Designing an antibody Fv against glutaredoxin

The target is glutaredoxin from Pseudomonadota: MDITLYHGNNCNACHEEMEYLKYNNVNFIPKNVHEDTDARKELISLGSKTIPTTVIDGEVIVGFEIERIKELIGL

The starting Fv, numbered sequentially along each chain, is: VH: EVQLVESGGGLVQPGRSLRLSCAASGFTFSKYAMHWVRQVPGKGLEWVSGINAGGNITGYVKSVKGRFTISRDNAKNSLYLQMNSLRAEDTALYYCVKRLGSSAEDIALSSWGQGTLVTVSS VL: DIQMTQSPSTLSASVGDRVTITCRASQSISNYLAWYQQKPGKAPKFLIYKASNLARGTPSRFSGSGDGTEFSLTISSLQPDDFATYYCLEYYRLPYTFGQGTKVEIK

A model of the two together, with the target as the first chain:
């Protein structure tokens, strides 16, 4: 399961999602779009202007959509 | 009909190991998360460990983390709990539990086995 | 970790009574709350998921409510089969946590 989380500085929803993933022992690659220009370009190329944006096995999830994330991690 | 049959319990001394097994039938085992829940006789329920359908996400209650390992073999429709460095407080009836459904609306512990008793005593 | 507190610990009631059991979470769990019934010597029986949805086979006299941190299980008219211990379970995130249980006894 390949998970990338696009996040940024001063983002409460990003913090909440990262904590949720950590509590569920989900490994993910964080990419800070405020500090990494390539990460910001990647986010835009995915069709999102919103953080957090999560990519799980190629599926793009815009915002902290807890029900969809729970479904995909399957605990 | 969902059936979950636990085995591998017994009487062991502190510091020893046991391996619990759960044989599953009546559903497509590989599509569902599985869990271990324990109950000290006459006491309440405690979630111990869980594993998702693919086996790539696992979790443990703090008191067993580092000592217990959950695993599954989807080809054999089997769930396992390797219990190392057993302590007296691990004495309990251990249930194998199937998650309800595969969607977020259905992710609750729905079907339970009858349990296998683990007694850790000197 | 999330703490789940059930009350009361024991409840004495008569057949026909309306019974309410409560469960409180130490932080919001949205509605990821299940209820279980257990009789001595038996595995727990799944009653309610997602706070208010009756599991298949749960009698309609059972109902659940709540969201966030406060949840309840209500039995509208207690039947002889309902004397048992009831547990709530949060399944919002790992580790999952059961309440301590509520024993419903004959008055």
């Amino acid at each position: 399961m390949d998970i990338t989380l696009y996040h940024g500085n001063n983002c409460n929803a990003c913090h909440e999602e990262m904590e949720y993933l950590k509590y569920n022992n989900v490994n993910f690659i964080p990419k800070n779009v405020h500090e990494d220009t390539d990460a910001r370009k990647e986010l835009i190329s995915l069709g999102s202007k919103t953080i957090p944006t999560t990519v799980i096995d190629g599926e793009v999830i815009v915002g902290f959509e807890i029900e969809r994330i729970k479904e995909l991690i399957g605990l | 009909e969902v059936q979950l049959v636990e085995s591998g319990g017994g009487l062991v001394q502190p510091g020893r190991s046991l391996r619990l097994s759960c044989a599953a039938s009546g559903f497509t085992f590989s599509k569902y998360a599985m869990h271990w829940v324990r109950q000290v006789p006459g006491k309440g329920l405690e979630w111990v460990s869980g594993i998702n359908a693919g086996g790539n996400i696992t979790g443990y209650v703090k008191s067993v983390k580092g000592r217990f390992t959950i695993s599954r073999d989807n080809a054999k429709n089997s769930l396992y709990l390797q219990m190392n460095s057993l302590r007296a407080e691990d004495t309990a009836l251990y249930y194998c539990v199937k998650r309800l459904g595969s969607s977020a609306e259905d992710i609750a512990l729905s079907s339970w086995g009858q349990g296998t008793l683990v007694t850790v005593s000197s | 970790d999330i703490q789940m507190t059930q009350s009361p610990s024991t409840l004495s009631a008569s057949v026909g009574d309306r019974v309410t059991i409560t469960c409180r979470a130490s932080q919001s769990i949205s509605n990821y709350l299940a209820w279980y019934q257990q009789k001595p010597g038996k595995a727990p029986k799944f009653l309610i998921y997602k706070a208010s949805n009756l599991a298949r086979g749960t009698p309609s006299r059972f109902s659940g409510s709540g969201d966030g941190t406060e949840f309840s299980l209500t039995i509208s008219s207690l039947q002889p089969d309902d004397f048992a211990t009831y547990y709530c379970l949060e399944y919002y995130r790992l580790p999952y946590t059961f309440g301590q249980g509520t024993k419903v006894e004959i008055k």

All structures and outcomes here are model predictions, and none has been tested experimentally.

1. The light Y32E variant, modelled with the target, is seemingly a much weaker binder than the starting design. Light Y32, in CDR-L1, rests against target K70, but with glutamate there the complex has no reliable placement. An acid might seem a good partner for lysine, yet target E67 is also nearby, and repulsion may outweigh any attraction.

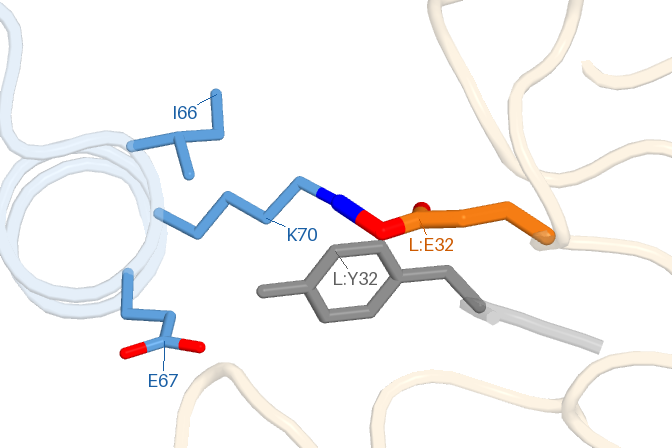
Light Y32E beside target I66, E67 and K70, with the old side chain gray, the new one orange and the target's residues blue. Dashes in these pictures mark polar contacts in a single prediction; only those that persist from model to model count as bonds in the text.

2. Light R93S is predicted to be strongly affinity-lowering. In CDR-L3, the long arginine side chain lies against target Y20 and Y23, two aromatic residues on a helix. With serine, the model cannot settle on a binding mode, probably because so short a side chain cannot cover the two rings.

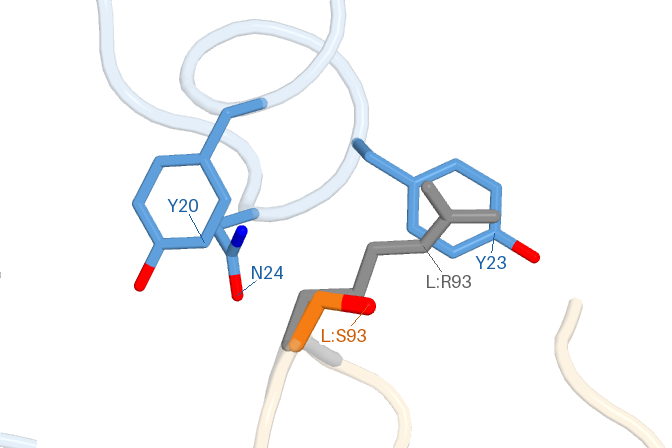
Light R93S with target Y20, Y23 and N24.

3. The heavy I57V edit is expected to hurt binding. In CDR-H2, valine keeps the isoleucine's contacts with target I73 and L75 and adds M1, while heavy N52 gains contact with target G74. However, target K70 loses both its packing with heavy I107 and its hydrogen bond to the backbone of light Y91. Removing one carbon may subtly change how the Fv sits, so the starting design remains the current lead.

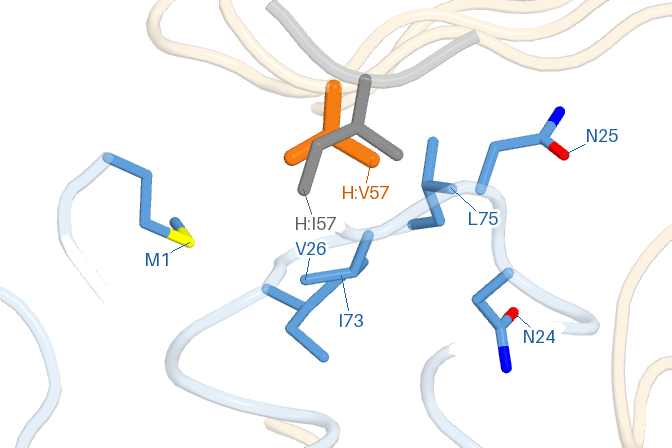
Heavy I57V with target M1, N25, I73 and L75.

4. All told, the heavy R99L variant is predicted to bind more strongly, and it becomes the current lead. The CDR-H3 arginine touches target G74 and L75 and hydrogen-bonds to the G74 backbone, whereas leucine makes no lasting contact. Target K70 gains packing from light Y91 and a hydrogen bond from light Y96. Heavy A33 loses target L75, heavy A104 loses target E71, and heavy E105 no longer sits near the like-charged target E67. Relief of that repulsion and a better fit around K70 may outweigh the lost contacts.

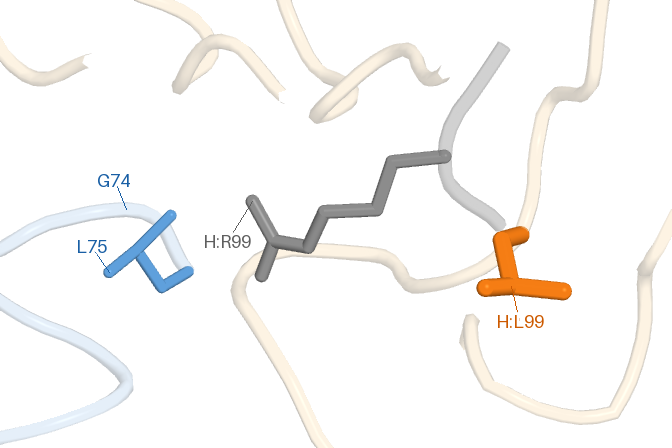
Heavy R99L with target G74 and L75.

5. Modelled on the current lead, light R93Y appears to be a stronger binder, so it is carried forward alongside heavy R99L. Tyrosine touches target Y20 and Y23 as arginine does, and its flat ring plausibly suits these aromatic neighbours better. Heavy A33 regains target L75, heavy S102 meets target K70, and heavy A53 forms a backbone-to-backbone hydrogen bond with target G74. In exchange, heavy I57 leaves target I73, and the backbones of light Y91 and Y92 lose hydrogen bonds to target K70 and Y20, respectively.

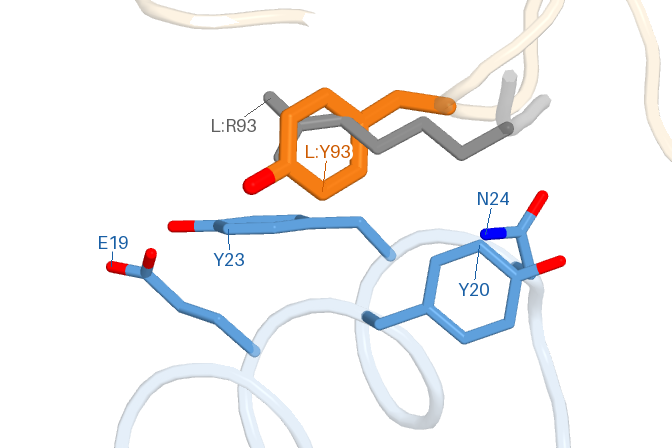
Light R93Y with target E19, Y20, Y23 and N24.

6. The model classes light L94N as sharply affinity-lowering. This CDR-L3 leucine nestles against target N24 and hydrogen-bonds to it through its own backbone. Asparagine is similar in size, yet gives no dependable complex. The site seems to need leucine's nonpolar shape, even though its target partner is polar.

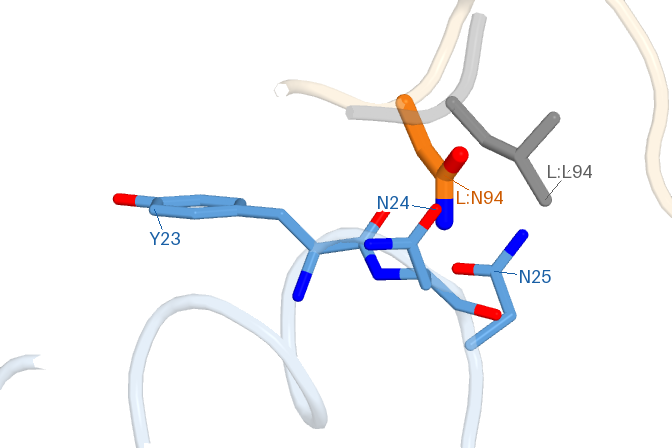
Light L94N, laid onto the current lead's pose, with target Y23, N24 and N25.

7. The light L94F edit hurts predicted binding badly. The Fv docks differently, and phenylalanine meets target N27 in place of the leucine's partner, N24. Hydrophobicity alone is evidently insufficient, and the ring is probably too bulky for the original space.

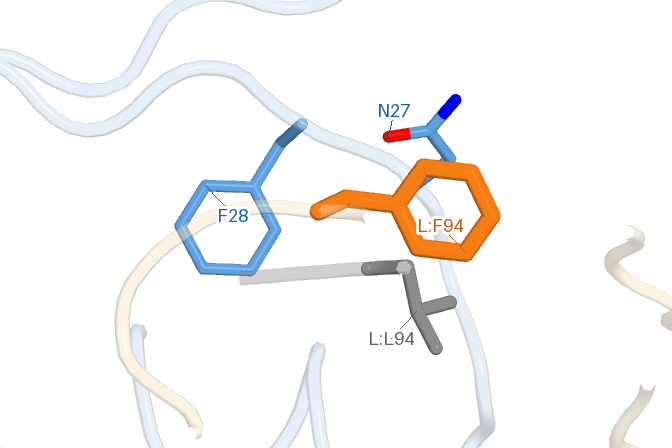
Light L94F with target N27 and F28, the current lead laid onto the variant's pose.

8. Overall, the light Y93S variant is expected to bind far more weakly. Serine still touches target Y20 but loses Y23, and the Fv shifts. Heavy I57 picks up target V26, while light Y92 loses its backbone hydrogen bond to target N24. As in design 2, position 93 seems to need enough side chain to span both target tyrosines.

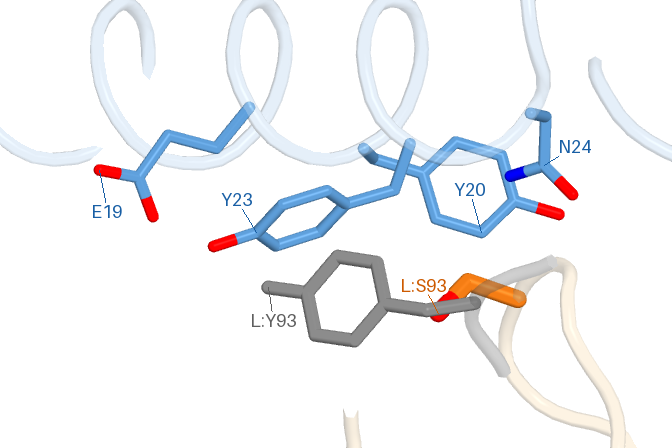
Light Y93S with target E19, Y20, Y23 and N24.

9. In the modelled complex, light Y32N is seemingly about as good a binder as the current lead, which is kept. Tyrosine's packing against target I66 and K70 gives way to a hydrogen bond with K70, and light L94 gains a backbone-to-backbone hydrogen bond with target Y23. The ring thus appears replaceable, which suggests that charge is the problem with glutamate in design 1.

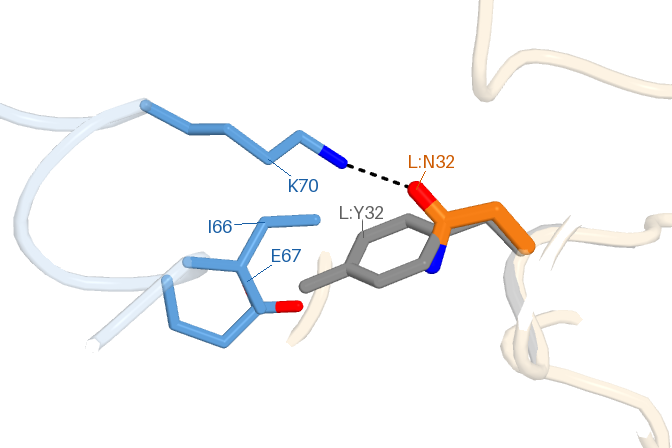
Light Y32N with target I66, E67 and K70.

10. Heavy I57G is computed to be severely affinity-lowering. In the current lead, the isoleucine leans on N25 in a target loop, and with glycine no convincing complex emerges. Glycine removes that packing surface and may also make CDR-H2 too flexible.

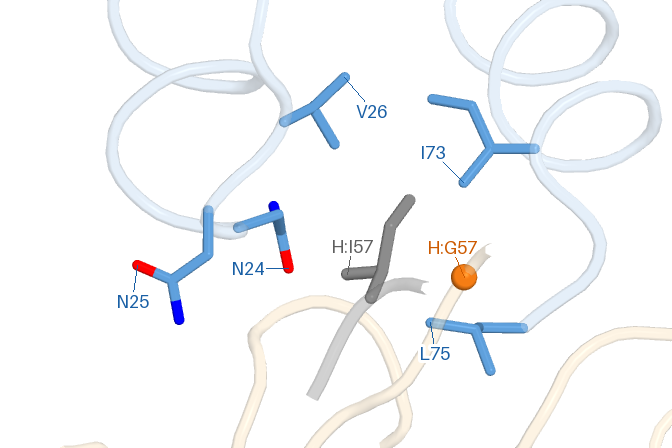
Heavy I57G with target N24, N25, V26, I73 and L75.

11. The heavy I57L edit is predicted to hurt binding. Leucine contacts target V26 instead of N25, while heavy N52 loses its packing on target L75 and heavy S102 loses its packing on target K70. Together with the valine and glycine designs, this suggests that isoleucine's particular length and branching help seat the heavy chain.

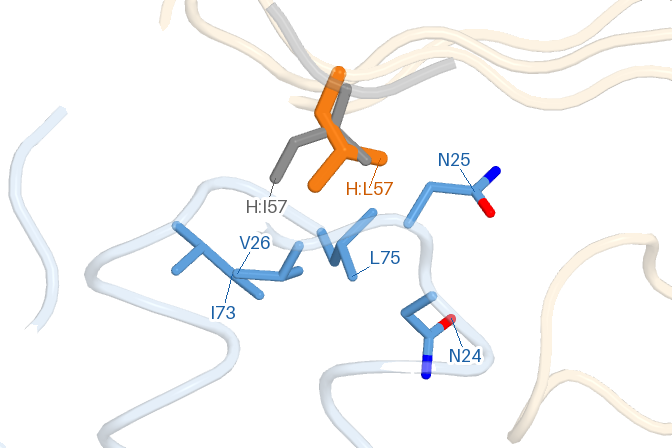
Heavy I57L with target N25, V26 and L75.

12. On balance, the light Y96V variant binds far more weakly in the model. This CDR-L3 tyrosine only grazes target N24, K70 and L75, and valine has no persistent contact. Light Y92 also loses its backbone hydrogen bond to target N24. Such faint direct contacts hardly explain the size of the drop, so the ring may be supporting the loop's shape.

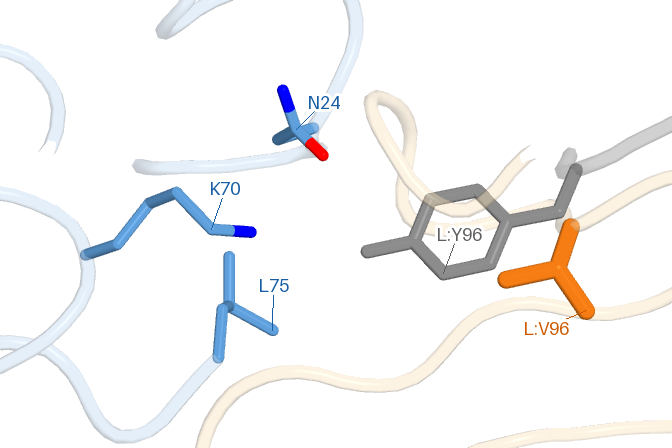
Light Y96V with target N24, K70 and L75.

13. The heavy S102W variant looks to be a much weaker binder when modelled. The CDR-H3 serine fits against target K70 and E71 and hydrogen-bonds to the E71 backbone. Tryptophan leaves the docking unresolved, probably because it removes the hydroxyl and crowds a close approach to the target helix.

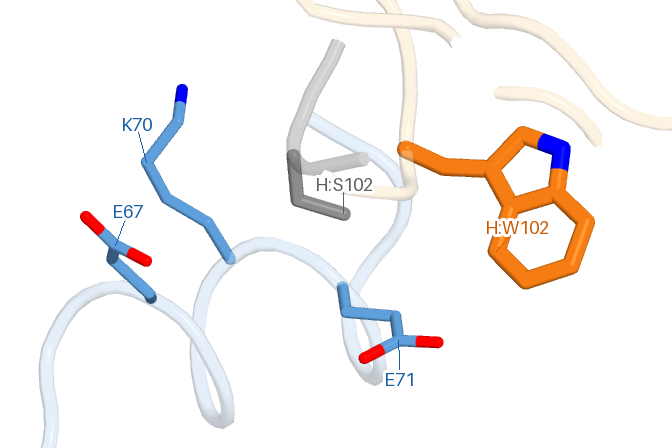
Heavy S102W, laid onto the current lead's pose, with target E67, K70 and E71.

14. The prediction marks heavy A33M as strongly affinity-lowering. In CDR-H1, alanine's methyl group touches L75, the last residue of the target sequence. Methionine is also nonpolar but yields no trustworthy pose, which suggests there is little room for a longer side chain.

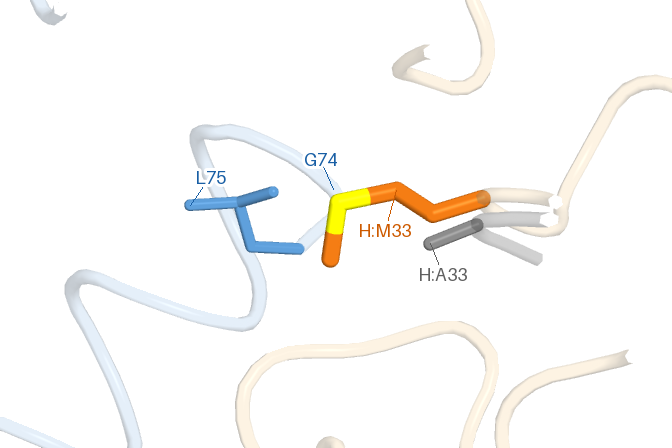
Heavy A33M, laid onto the current lead's pose, with target G74 and L75.

15. The heavy N52G edit is expected to hurt binding greatly. This CDR-H2 asparagine hydrogen-bonds to the backbone of target I73 and packs against L75, whereas glycine merely brushes G74 and L75. Heavy I57 gains target V26 and I73, but heavy S102 loses target K70. The added contacts apparently cannot replace the amide's hold on the target backbone.

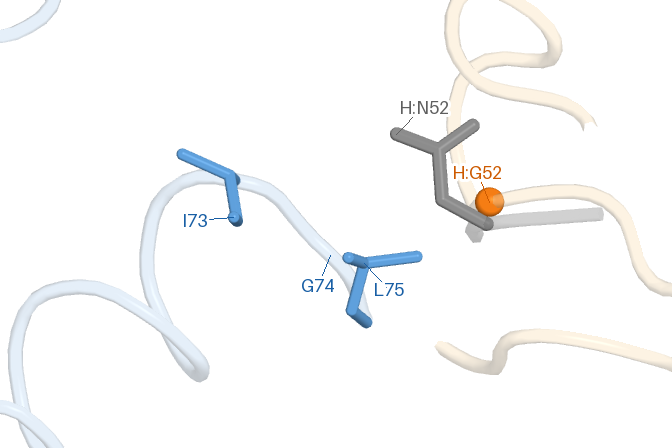
Heavy N52G with target I73, G74 and L75.

16. All told, light Y91V is predicted to bind much more weakly. The CDR-L3 tyrosine has only a glancing contact with target K70. Valine hydrogen-bonds to K70 through its backbone, but the pose shifts, bringing heavy H35 to target L75 and heavy I57 to target M1 and I73. Heavy A53 and T58 lose their backbone hydrogen bonds to target G74 and N25, respectively, and heavy S102 loses K70. The ring may therefore help position the loops of both chains.

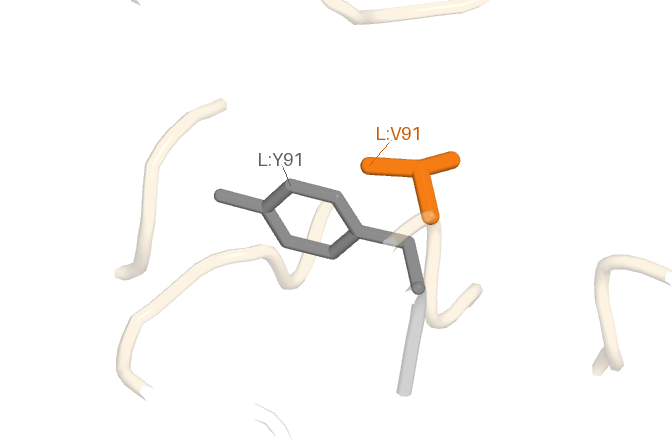
Light Y91V, with no target residue close enough to be drawn.

17. Modelled with the target, the light Y92R variant is seemingly a weaker binder. In CDR-L3, arginine keeps the packing against target Y20 and the backbone hydrogen bond to N24, and adds a salt bridge with target E16. It gives up the tyrosine's contact with target I66, and heavy S102 loses target K70. A salt bridge that is probably exposed to water may not repay the lost packing.

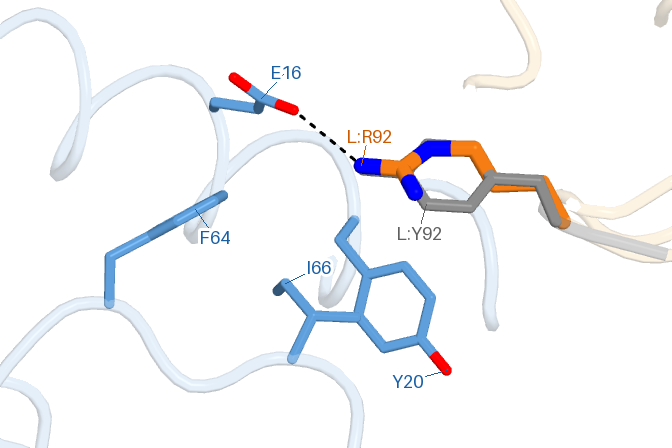
Light Y92R with target E16, Y20, F64 and I66.

18. Heavy N52D is computed to be sharply affinity-lowering. Aspartate has nearly the shape of asparagine, yet the model finds no reliable complex. It cannot donate a hydrogen bond to the backbone carbonyl of target I73, and it puts a negative charge beside nonpolar L75. As with glycine, losing the amide is a likely cause.

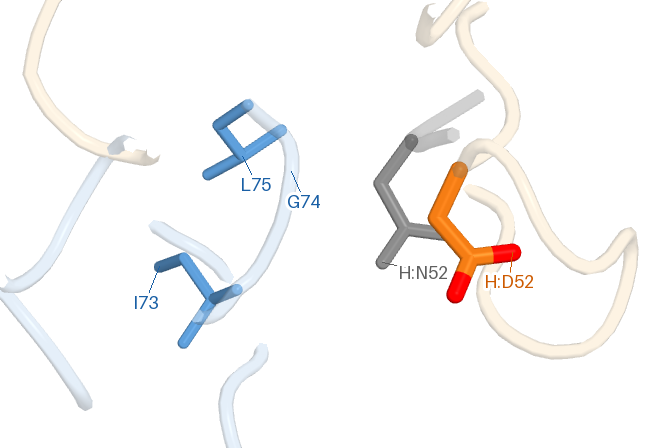
Heavy N52D, laid onto the current lead's pose, with target I73, G74 and L75.

The best design overall carries heavy R99L and light R93Y. It has a confidently modelled interface and is predicted to bind far better than the starting Fv.

Its sequence is: VH: EVQLVESGGGLVQPGRSLRLSCAASGFTFSKYAMHWVRQVPGKGLEWVSGINAGGNITGYVKSVKGRFTISRDNAKNSLYLQMNSLRAEDTALYYCVKLLGSSAEDIALSSWGQGTLVTVSS VL: DIQMTQSPSTLSASVGDRVTITCRASQSISNYLAWYQQKPGKAPKFLIYKASNLARGTPSRFSGSGDGTEFSLTISSLQPDDFATYYCLEYYYLPYTFGQGTKVEIK

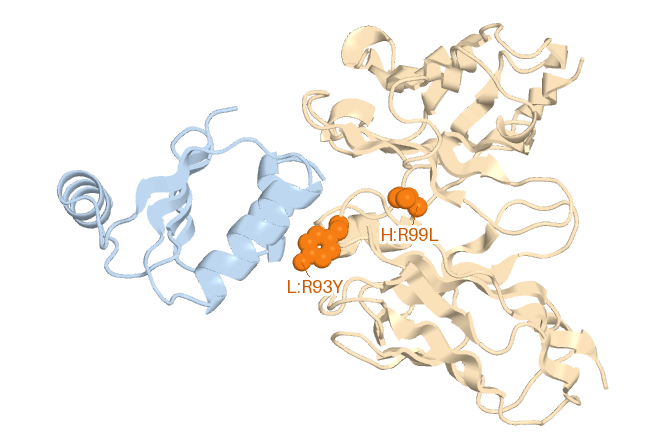
The whole final complex, with the target pale blue, the Fv pale orange and the side chains that differ from the start shown as orange spheres.

Against this target, the predictions favor broad side chains on the helix bearing Y20, Y23 and N24. Tyrosine at light 93 spans both target rings, tyrosine at light 92 bridges target Y20 and I66, and leucine at light 94 fits against target N24. Light Y91 and Y96 are worth keeping despite their sparse contacts. Near target K70, light 32 accepts tyrosine or asparagine, and heavy 102 favors serine over tryptophan. Light K50 pairs with target E67, although no edit tests its contribution.

Around target I73, G74 and L75, the predictions favor a small alanine at heavy 33, a neutral hydrogen-bond donor at heavy 52, and leucine over arginine at heavy 99. Isoleucine is the preferred residue at heavy 57, beside target N25. They argue against acids at light 32 and heavy 52, extra bulk at heavy 33, heavy 102 and light 94, asparagine at light 94, and trimming heavy 52, heavy 57 or light 93. A new contact or salt bridge is not enough when it costs the close fit elsewhere.